Our target is a nuclear pore complex subunit from Bacteroidota, possibly one domain of it: MDKIIVNQTSKTPFVSLDAEKGKIEILGISIPENPADFYEPMLSWIEQYEKNPCDSTIIDIGITYYNTSSSKWLLEFLLVLNKIYINNNKDVLVNWHYSDDDIFEAGKDYESLLEMPFHFIIEEE
Our starting binder is a nanobody, numbered straight along its chain: EVKLVESGGGLVQPGGSLRLSCAASGSVSSYIVIGWYRQTPGKQRDLVADILLKGSLIYGDSVKGRFTISRDNTKNTVYLQMNSLKPEDTAVYYCYGVLRGGIEYWGQGTQVTVSS

Structure prediction before any mutation:
């Protein structure tokens, strides 16, 4: 699978999907006008990746603001990673980057729904 | 109380070998990440090697192929075997661990000096 880069906009995050290295990055603001158009390709990518994942997958999430629809799509994406952790018995680590309490609590909410481990990383303002 | 205690540092000639040990309190298999970072004066701590929860190994680019990380769950100990040491490997080496819930623990560090 080729590496996929999606550049950041004022409404959508930077995205890096690297199947060779097992590295995923989602950084920025997520308030897309059409959430399905933005997130469906990412979901398709991770579903294909699940069929032959790396021995370890590390995802860095540094979303500084998102709306309810983005949070639901992000959960769908994370659920596929969680299947890699459980069903494929591969390492998955979520690095959840935050700078405020609301984002920290959002990460804790995801952690409570999933079995793969979260590492919470505070960022300086 | 969680405690990480490093040992095995010292002075070694270029091309030499050292083995570092990190004694972890509690079960070493319960850490979601456990391993080694190093720091030279005036620089940030750099990843040397990590072991993830299910046993995957991750190495920093500058040490790959020369260093080997391992753990012994019965001794609650993590090892770093350092071969083909170079002067640029001179640093304080820290044991580093993360438990579920995102709590980080650092050892106090052990000095490794590679010099003729």
């Amino acid at each position: 699978m080729d590496k996929i880069i999606v550049n950041q906009t004022s409404k959508t995050p930077f995205v890096s999907l690297d199947a060779e290295k097992g590295k995923i990055e989602i950084l920025g603001i997520s308030i897309p006008e059409n959430p399905a158009d933005f997130y469906e390709p990412m979901l398709s990518w991770i579903e294909q990746y699940e069929k032959n994942p790396c021995d370890s997958t590390i995802i860095d999430i540094g979303i500084t603001y998102y709306n309810t629809s983005s949070s639901k799509w992000l959960l769908e994406f994370l659920l596929v990673l969680n299947k890699i952790y459980i069903n494929n018995n591969k390492d998955v680590l979520v690095n959840w980057h935050y700078s405020d309490d609301d984002i920290f609590e959002a990460g804790k909410d995801y952690e409570s729904l999933l079995e793969m481990p979260f590492h919470f990383i505070i960022e300086e303002e | 109380e969680v405690k990480l205690v490093e040992s095995g540092g010292g002075l070694v000639q270029p091309g030499g070998s050292l083995r570092l040990s990190c004694a972890a309190s509690g079960s070493v298999s319960s850490y979601i990440v456990i391993g080694w970072y190093r720091q030279t004066p005036g620089k940030q701590r750099d990843l040397v090697a990590d072991i993830l929860l299910k046993g995957s190994l991750i190495y920093g680019d500058s040490v790959k192929g020369r260093f080997t990380i391992s753990r012994d769950n019965t001794k609650n100990t993590v090892y770093l075997q350092m071969n083909s040491l170079k002067p640029e490997d001179t640093a304080v080496y820290y044991c580093y661990g993360v438990l579920r819930g995102g709590i980080e623990y650092w050892g106090q560090g052990t000095q490794v000096t590679v010099s003729s």
Nobody has measured binding here; every structure and every effect I describe comes from a structure prediction model.

## Round 1: Asp50→Trp

The first mutation is Asp50→Trp, in CDR2, and it is a better predicted binder than the start. Asp50 has no steady contact with the target. Trp50 rests against the target's Ile58. The likely reason is that a large aromatic side chain offers a nonpolar surface to a nonpolar neighbor, which a small charged one cannot. There is a cost, since the binder's Arg100 loses its hydrogen bond to the target's Tyr85, but the model still favors the change. Trp50 goes into the current lead.

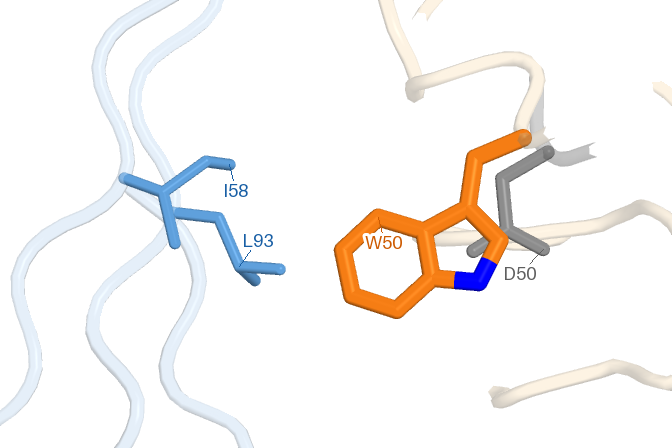
Asp50→Trp in close-up, with the old side chain in gray, the new one in orange, and the target's Ile58 and Leu93 in blue. Only one of the repeated predictions is pictured each time, with dashes for its possible hydrogen bonds; the discussion ignores those that don't recur across predictions.

## Round 2: Leu52→Glu

Next comes Leu52→Glu, also in CDR2, and computed binding goes down sharply. In the current lead, Leu52 sits against the target's Asp91. With Glu52, the model no longer settles on a reliable placement for the nanobody, so there are no new contacts to read. One plausible reason is charge: glutamate puts a negative group where the target already has a negative aspartate. The current lead keeps Leu52.

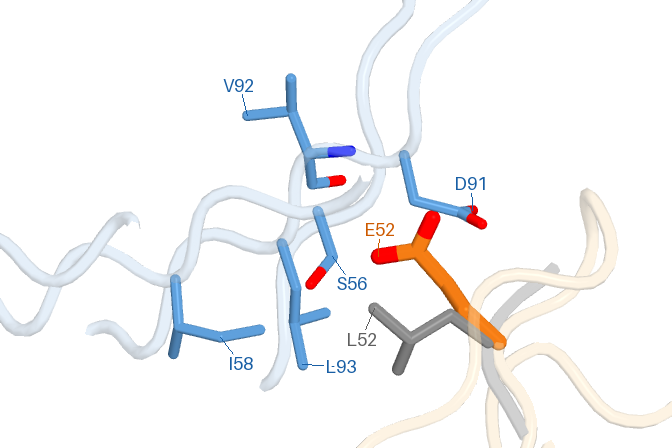
Leu52→Glu, laid onto the earlier design's pose, with the target's Ser56, Ile58, Asp91, Val92 and Leu93.

## Round 3: Gly55→Ser, Val98→Thr and Gly102→Asp

Three mutations arrive together: Gly55→Ser in CDR2, and Val98→Thr and Gly102→Asp in CDR3. Predicted affinity decreases by a wide margin. Before the change, Gly55 gives a backbone hydrogen bond to the target's Asp91, Val98 lies against His119, and Gly102 makes only slight contact with Phe118, His119 and Phe120. Afterwards the binder has no dependable placement. Swapping valine for threonine makes that spot more polar, and Asp102 brings a charge close to two phenylalanines, so either could plausibly hurt. The round cannot say which mutation matters most, and none is carried forward.

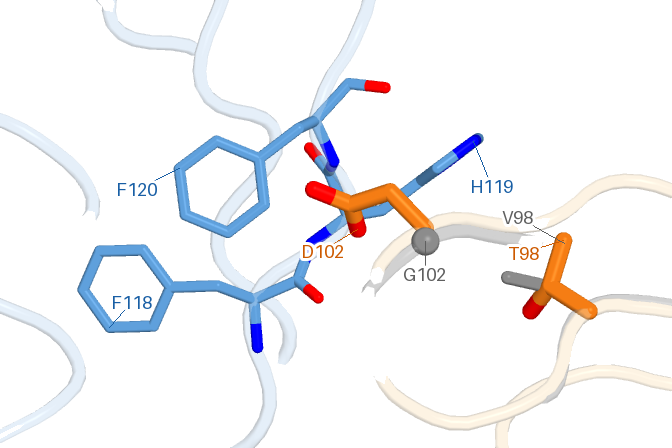
Gly102→Asp and Val98→Thr, laid onto the earlier design's pose, with the target's Phe118, His119 and Phe120.

## Round 4: Ile58→Val

Now a gentle one, Ile58→Val, at the end of CDR2. Computed binding stays about level. The binder's Ile58 touches the target's own Ile58, and Val58 does the same. Elsewhere, the binder's Ser56 loses a hydrogen bond to the backbone of the target's Asp55. Both side chains are nonpolar and differ little in size, which probably explains why so little changes. With no gain to bank, the current lead keeps its isoleucine.

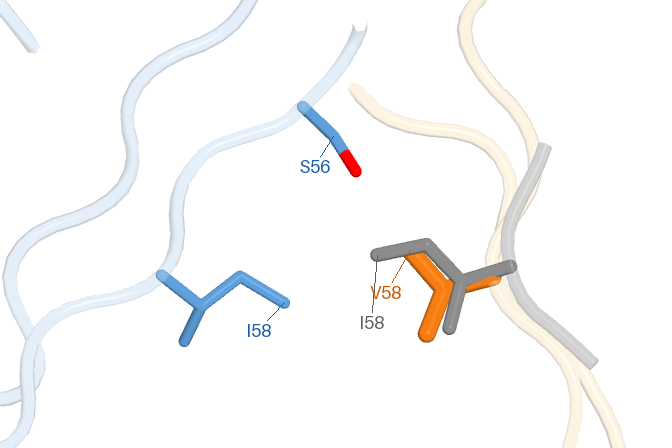
Ile58→Val in close-up, with the target's Ser56 and Ile58.

## Round 5: Gly55→Tyr

Here Gly55→Tyr is tested alone, and it is a far poorer predicted binder. The glycine has no side chain, and its contribution is the backbone hydrogen bond to the target's Asp91. With Tyr55, the model finds no trustworthy way to seat the nanobody. Bulk is the natural suspect, as tyrosine puts a large ring where there was none. Unlike Round 3, this result belongs to position 55 alone. Gly55 stays.

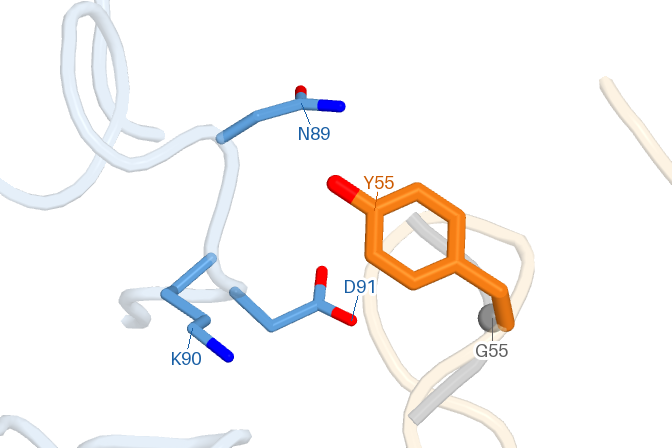
Gly55→Tyr, laid onto the earlier design's pose, with the target's Asn89, Lys90 and Asp91.

## Round 6: Val28→Ile, Leu53→Ile and Lys54→Arg

This round combines Val28→Ile in CDR1 with Leu53→Ile and Lys54→Arg in CDR2. Predicted affinity increases, and all three join the current lead. Residue 28 has no steady target contact before or after. Ile53 loses the backbone hydrogen bond that Leu53 makes to Asp91. Arg54 keeps the lysine's bonds to Asp91, Asn89 and the backbone of Tyr85, and adds one to the backbone of Lys90. Trp50 now also reaches the target's Leu93 and His119. Arginine has more hydrogen-bonding groups than lysine, which may help, but the three mutations can't be separated.

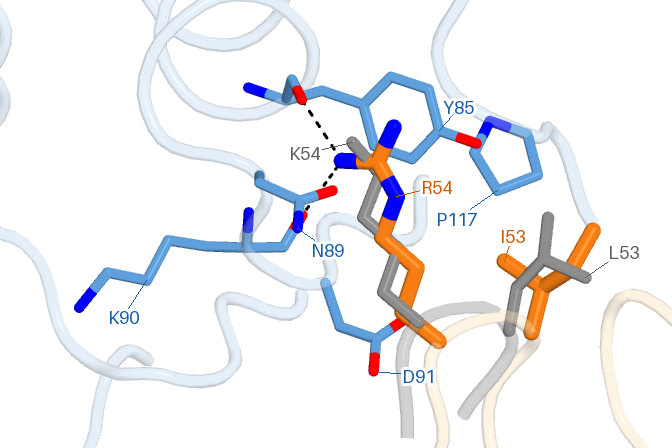
Lys54→Arg and Leu53→Ile in close-up, with the target's Tyr85, Asn89, Lys90, Asp91 and Pro117.

## Round 7: Leu52→Ile, Gly55→Arg and Val98→Ala

Three more go in at once: Leu52→Ile, Gly55→Arg and Val98→Ala. The computed binding drops steeply. In the current lead, Leu52 touches the target's Ile58 and Asp91, Gly55 holds its backbone bond to Asp91, and Val98 lies against His119. None of this survives as a reliable prediction. Arg55 again places a large side chain where glycine has none, and Round 5 already shows that a bulky residue there can be enough to do this. The other two may contribute, but nothing here isolates them. All three are dropped.

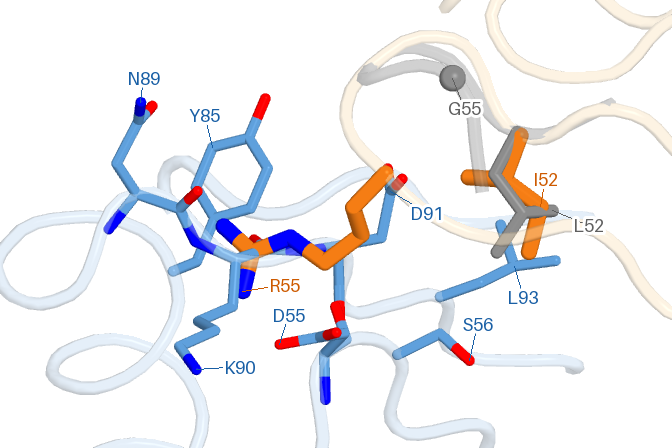
Leu52→Ile and Gly55→Arg, laid onto the earlier design's pose, with the target's Asp55, Ser56, Tyr85, Asn89, Lys90, Asp91 and Leu93.

## Round 8: Val98→Asp and Gly101→Tyr

We move to CDR3 with Val98→Asp and Gly101→Tyr, and the pair makes a poorer predicted binder. On paper the contacts look respectable. Asp98 still touches the target's His119, while Tyr101 keeps the glycine's backbone hydrogen bond to Lys108 and gains contact with Glu111. The one listed loss is Leu52's contact with the target's Ile58. That hardly accounts for the drop, and the two mutations can't be told apart. Neither is kept.

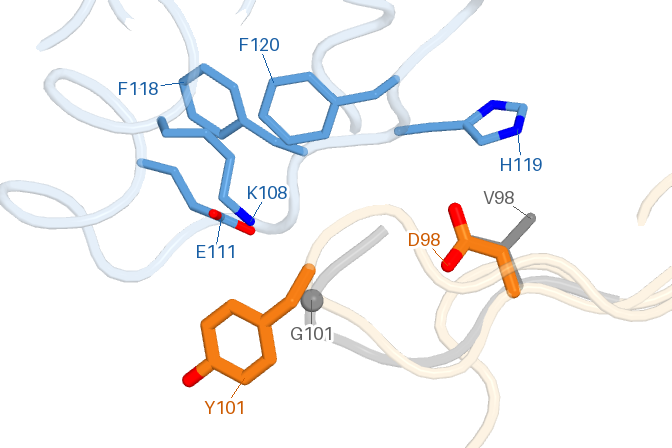
Gly101→Tyr and Val98→Asp in close-up, with the target's Lys108, Glu111, Phe118, His119 and Phe120.

## Round 9: Tyr96→Phe, Arg100→Gly and Glu104→Asp

Three CDR3 mutations now: Tyr96→Phe, Arg100→Gly and Glu104→Asp. Predicted affinity is essentially unchanged. Phe96 still touches the target's His119 but loses the tyrosine's hydrogen bond to it, as expected without the hydroxyl group. Gly100 gives up Arg100's bonds to Tyr85 and to the backbone of Glu115. Asp104 gains a hydrogen bond to His119, where Glu104 had only slight contact. Trp50 and Leu52 each lose a contact as well. The contacts don't show why the total holds up; perhaps these bonds count for little in the model. The current lead stands.

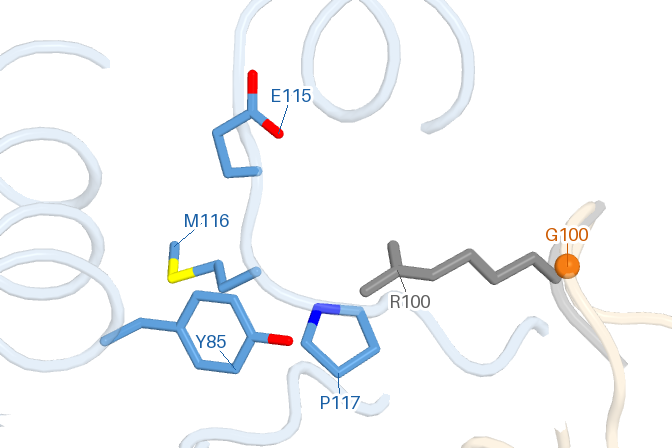
Arg100→Gly in close-up, with the target's Tyr85, Glu115, Met116 and Pro117.

## Round 10: Gly102→His

A single mutation, Gly102→His, is a better predicted binder. Gly102 has only a faint contact with the target's Phe120. His102 hydrogen-bonds to the target's Tyr98 and lies against Phe104 and Phe120. Histidine is both aromatic and able to hydrogen-bond, which probably suits a patch of aromatic residues. His102 enters the current lead.

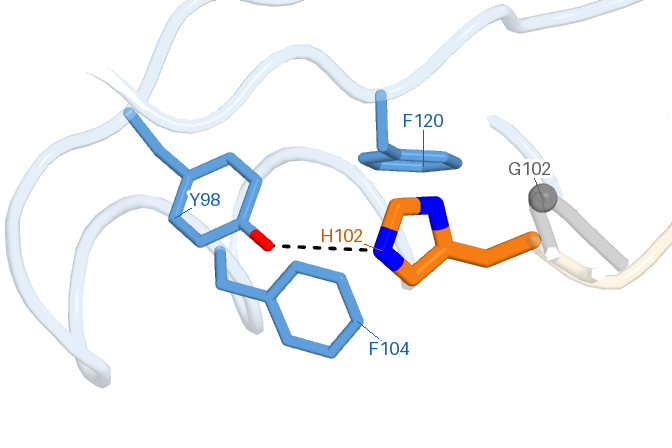
Gly102→His in close-up, with the target's Tyr98, Phe104 and Phe120.

## Round 11: Arg54→Leu and Ser56→His

Back to CDR2 for Arg54→Leu and Ser56→His, which together send computed binding down sharply. Leu54 still touches Tyr85, Asn89, Lys90 and Asp91 and keeps its backbone bond to Asp91, but the arginine's side-chain hydrogen bonds are gone, since leucine cannot make them. His56 keeps the serine's bonds to Asp91 and adds contact with Asp55. Farther away, His102 loses Tyr98 and Phe104, and Trp50 loses His119. The missing bonds at 54 are a reasonable suspect, though the pair can't be split. Arg54 and Ser56 stay.

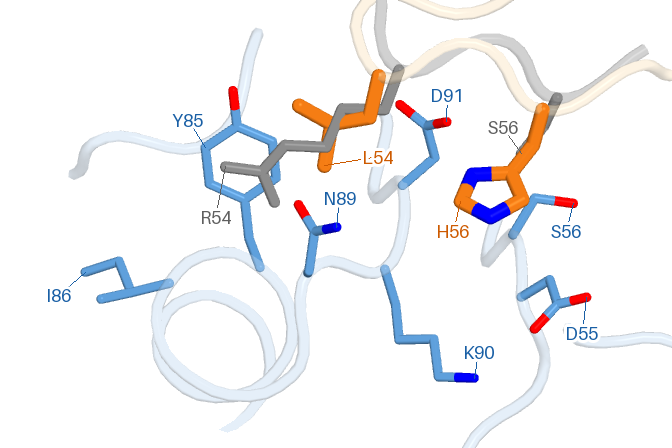
Arg54→Leu and Ser56→His in close-up, with the target's Asp55, Ser56, Tyr85, Ile86, Asn89, Lys90 and Asp91.

## Round 12: Ser56→Pro, Tyr96→Trp and Val98→Arg

This trio is Ser56→Pro, Tyr96→Trp and Val98→Arg, and it is a far poorer predicted binder. Ser56 makes backbone and side-chain hydrogen bonds to Asp91, while Tyr96 and Val98 both meet His119. With the replacements, the model can't place the nanobody with any assurance. Proline has no side-chain group for hydrogen bonding, so Ser56's bond to Asp91 could not be replaced in kind. How much each mutation contributes remains open, and the current lead carries on unchanged.

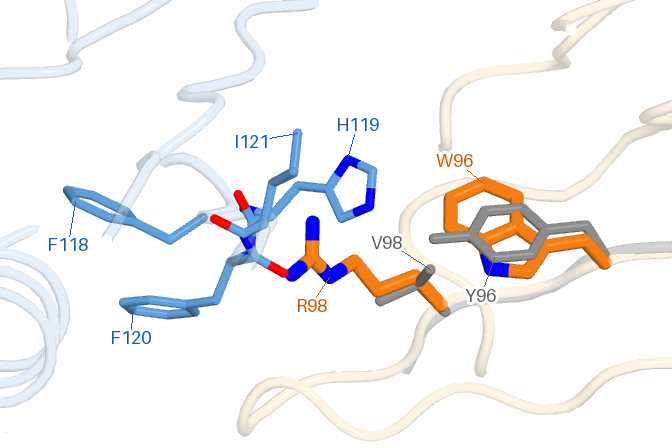
Val98→Arg and Tyr96→Trp, laid onto the earlier design's pose, with the target's Phe118, His119, Phe120 and Ile121.

## Round 13: Leu52→Lys

Position 52 returns alone, as Leu52→Lys. If negative charge were the only trouble in Round 2, a positive charge near Asp91 might do well. Instead, predicted affinity decreases greatly, and the predicted placement is again unreliable. Leu52 touches Ile58 as well as Asp91, so a charged side chain of either sign may simply be too polar here. Leucine remains.

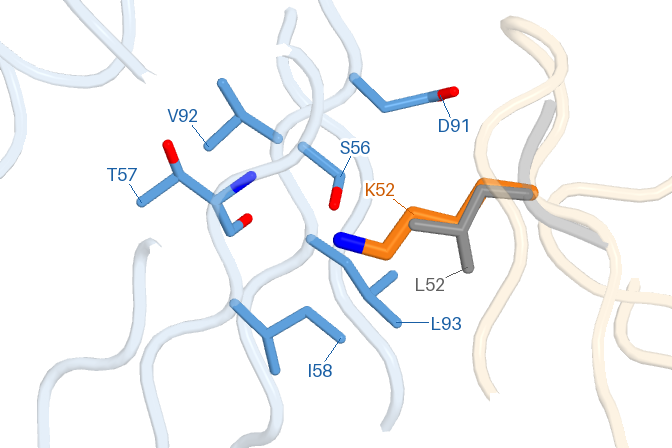
Leu52→Lys, laid onto the earlier design's pose, with the target's Ser56, Thr57, Ile58, Asp91, Val92 and Leu93.

## Round 14: Leu52→Phe

So what about a nonpolar replacement, Leu52→Phe? Computed binding again falls a long way, and no dependable placement emerges. Polarity can't be the objection this time. Phenylalanine is larger than leucine, so the space facing Ile58 and Asp91 is probably limited. The current lead still has Leu52.

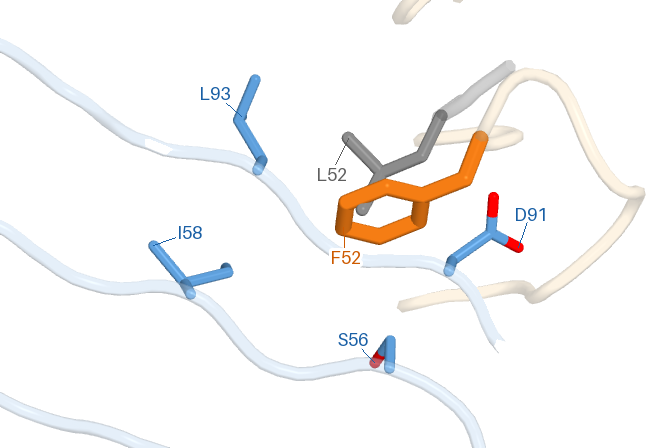
Leu52→Phe in close-up, with the target's Ser56, Ile58, Asp91 and Leu93.

## Round 15: Ile28→Val, Ile53→Leu and His102→Gly

These three mutations, Ile28→Val, Ile53→Leu and His102→Gly, restore residues from the starting design. Computed binding barely moves. Residue 28 still has no steady contact, Leu53 regains the backbone hydrogen bond to Asp91, and Gly102 loses everything His102 touches. Given Round 10, we might expect losing the histidine to hurt; perhaps the recovered bond at 53 offsets it, but the round can't prove that. The current lead doesn't change.

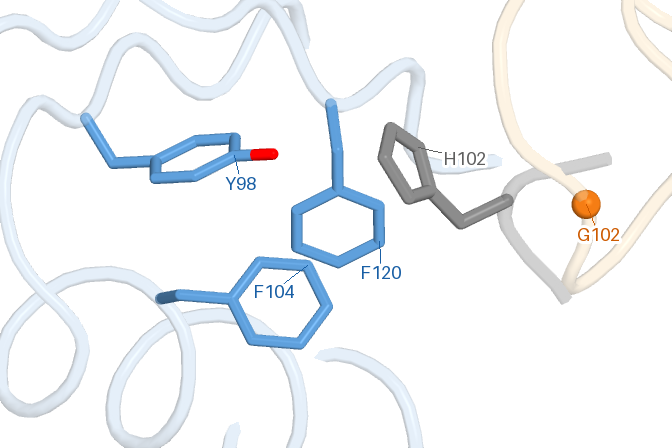
His102→Gly in close-up, with the target's Tyr98, Phe104 and Phe120.

## Round 16: Ile53→Leu and Arg54→Tyr

Ile53→Leu appears again, now beside Arg54→Tyr, and the pair is a better predicted binder. Leu53 regains its backbone bond to Asp91. Tyr54 keeps contact with Tyr85, Asn89, Lys90 and Asp91, along with the hydrogen bond to Asn89 and the backbone bond to Asp91, but gives up the arginine's bonds to the backbones of Tyr85 and Lys90. The whole pose shifts: Val33 moves from Leu93 to Pro117, Leu47 meets His119, and the binder's Ile58 trades the target's Ile58 for Leu93. Tyrosine's aromatic ring, with a polar hydroxyl, may suit this mixed surface, though credit is shared. Both mutations join the current lead.

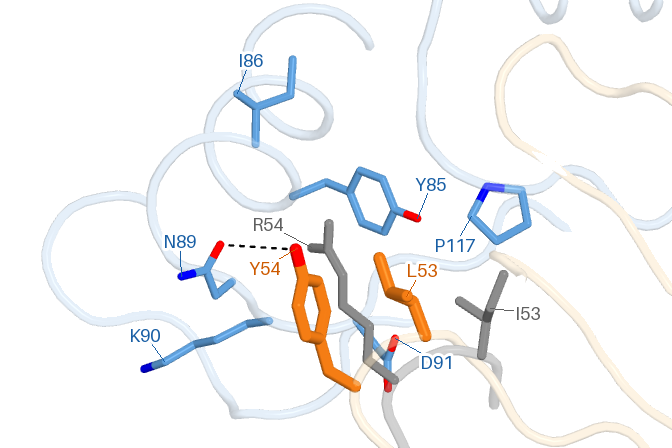
Arg54→Tyr and Ile53→Leu in close-up, with the target's Tyr85, Ile86, Asn89, Lys90, Asp91 and Pro117.

## Round 17: Tyr54→Arg and His102→Asn

Tyr54→Arg and His102→Asn come as a pair, and computed binding goes down. Arg54 recovers its hydrogen bonds to the backbones of Tyr85 and Lys90. In the shifted pose, His102 bonds to the backbones of Glu111 and Leu114; Asn102 loses both and touches Phe120 instead. The pose moves again, and Leu47 lets go of His119. More hydrogen bonds at 54 evidently don't guarantee a better prediction, and asparagine lacks histidine's aromatic ring. Which mutation does the damage is unclear, so Tyr54 and His102 stay.

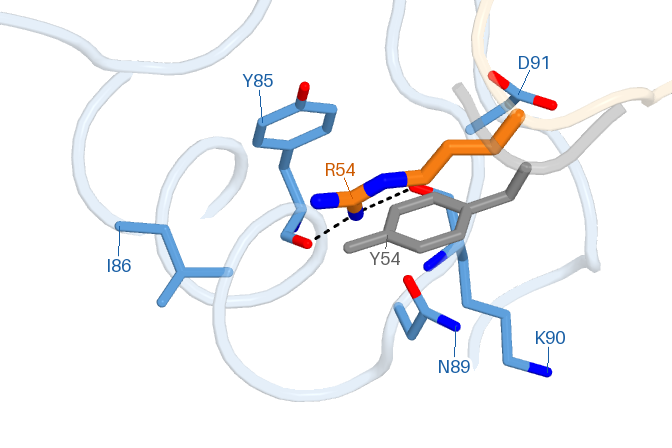
Tyr54→Arg in close-up, with the target's Tyr85, Ile86, Asn89, Lys90 and Asp91.

## Round 18: Leu52→Tyr, Tyr54→Asp and Gly55→Leu

Three neighbors in CDR2 change together: Leu52→Tyr, Tyr54→Asp and Gly55→Leu. The result is a far poorer predicted binder, with no reliable placement. In the current lead, all three of these residues meet Asp91, and Tyr54 also covers Tyr85, Asn89 and Lys90. Asp54 would bring a negative charge toward the target's negative Asp91, a likely handicap. Positions 52 and 55 have each failed alone with other large residues, so the blame is probably shared. None is adopted.

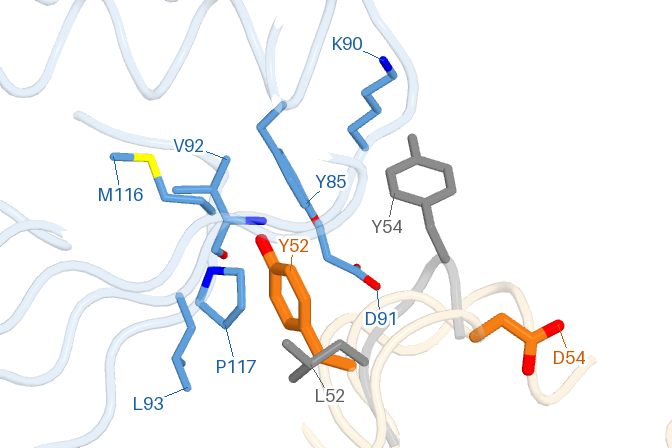
Tyr54→Asp and Leu52→Tyr, laid onto the earlier design's pose, with the target's Tyr85, Lys90, Asp91, Val92, Leu93, Met116 and Pro117.

## What this target wants

The best design overall is the lead from Round 16, and its computed binding is far better than the start's. It differs by Val28→Ile, Asp50→Trp, Lys54→Tyr and Gly102→His: EVKLVESGGGLVQPGGSLRLSCAASGSISSYIVIGWYRQTPGKQRDLVAWILLYGSLIYGDSVKGRFTISRDNTKNTVYLQMNSLKPEDTAVYYCYGVLRGHIEYWGQGTQVTVSS

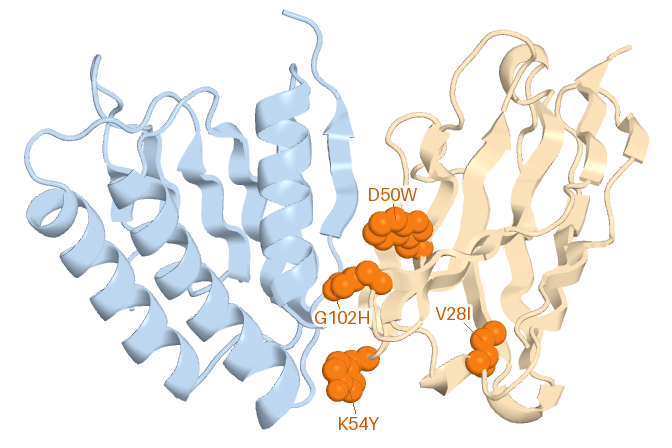
The whole final complex, with the target in pale blue, the binder in pale orange, and the side chains that differ from the start as orange spheres.

The predictions favor a CDR2 built around the target's Asp91. Position 52 wants leucine: glutamate, lysine and phenylalanine each fail alone, and isoleucine and tyrosine fail in company. Position 55 wants glycine. Tyrosine fails there alone, and serine, arginine and leucine sit in failing combinations, so avoid adding a side chain.

At 50, a large aromatic beats aspartate, and tryptophan ends up against Leu93 and His119. At 54, the predictions favor a long side chain that spreads over Tyr85, Asn89 and Lys90 and can still hydrogen-bond. Tyrosine is in the best design, while leucine and aspartate appear only in poor ones, always with other mutations. Keep Ser56 for its bonds to Asp91; histidine and proline there also come only in failing groups. Position 58 accepts isoleucine or valine.

In CDR3, histidine at 102 helps when tested alone, though one combined reversal costs nothing visible. Valine at 98 is the safer choice, as every round that replaces it does worse, but never by itself. Arg100 forms a salt bridge with Glu115 in the final model, yet an earlier lead tolerates its loss, so treat it as useful rather than essential.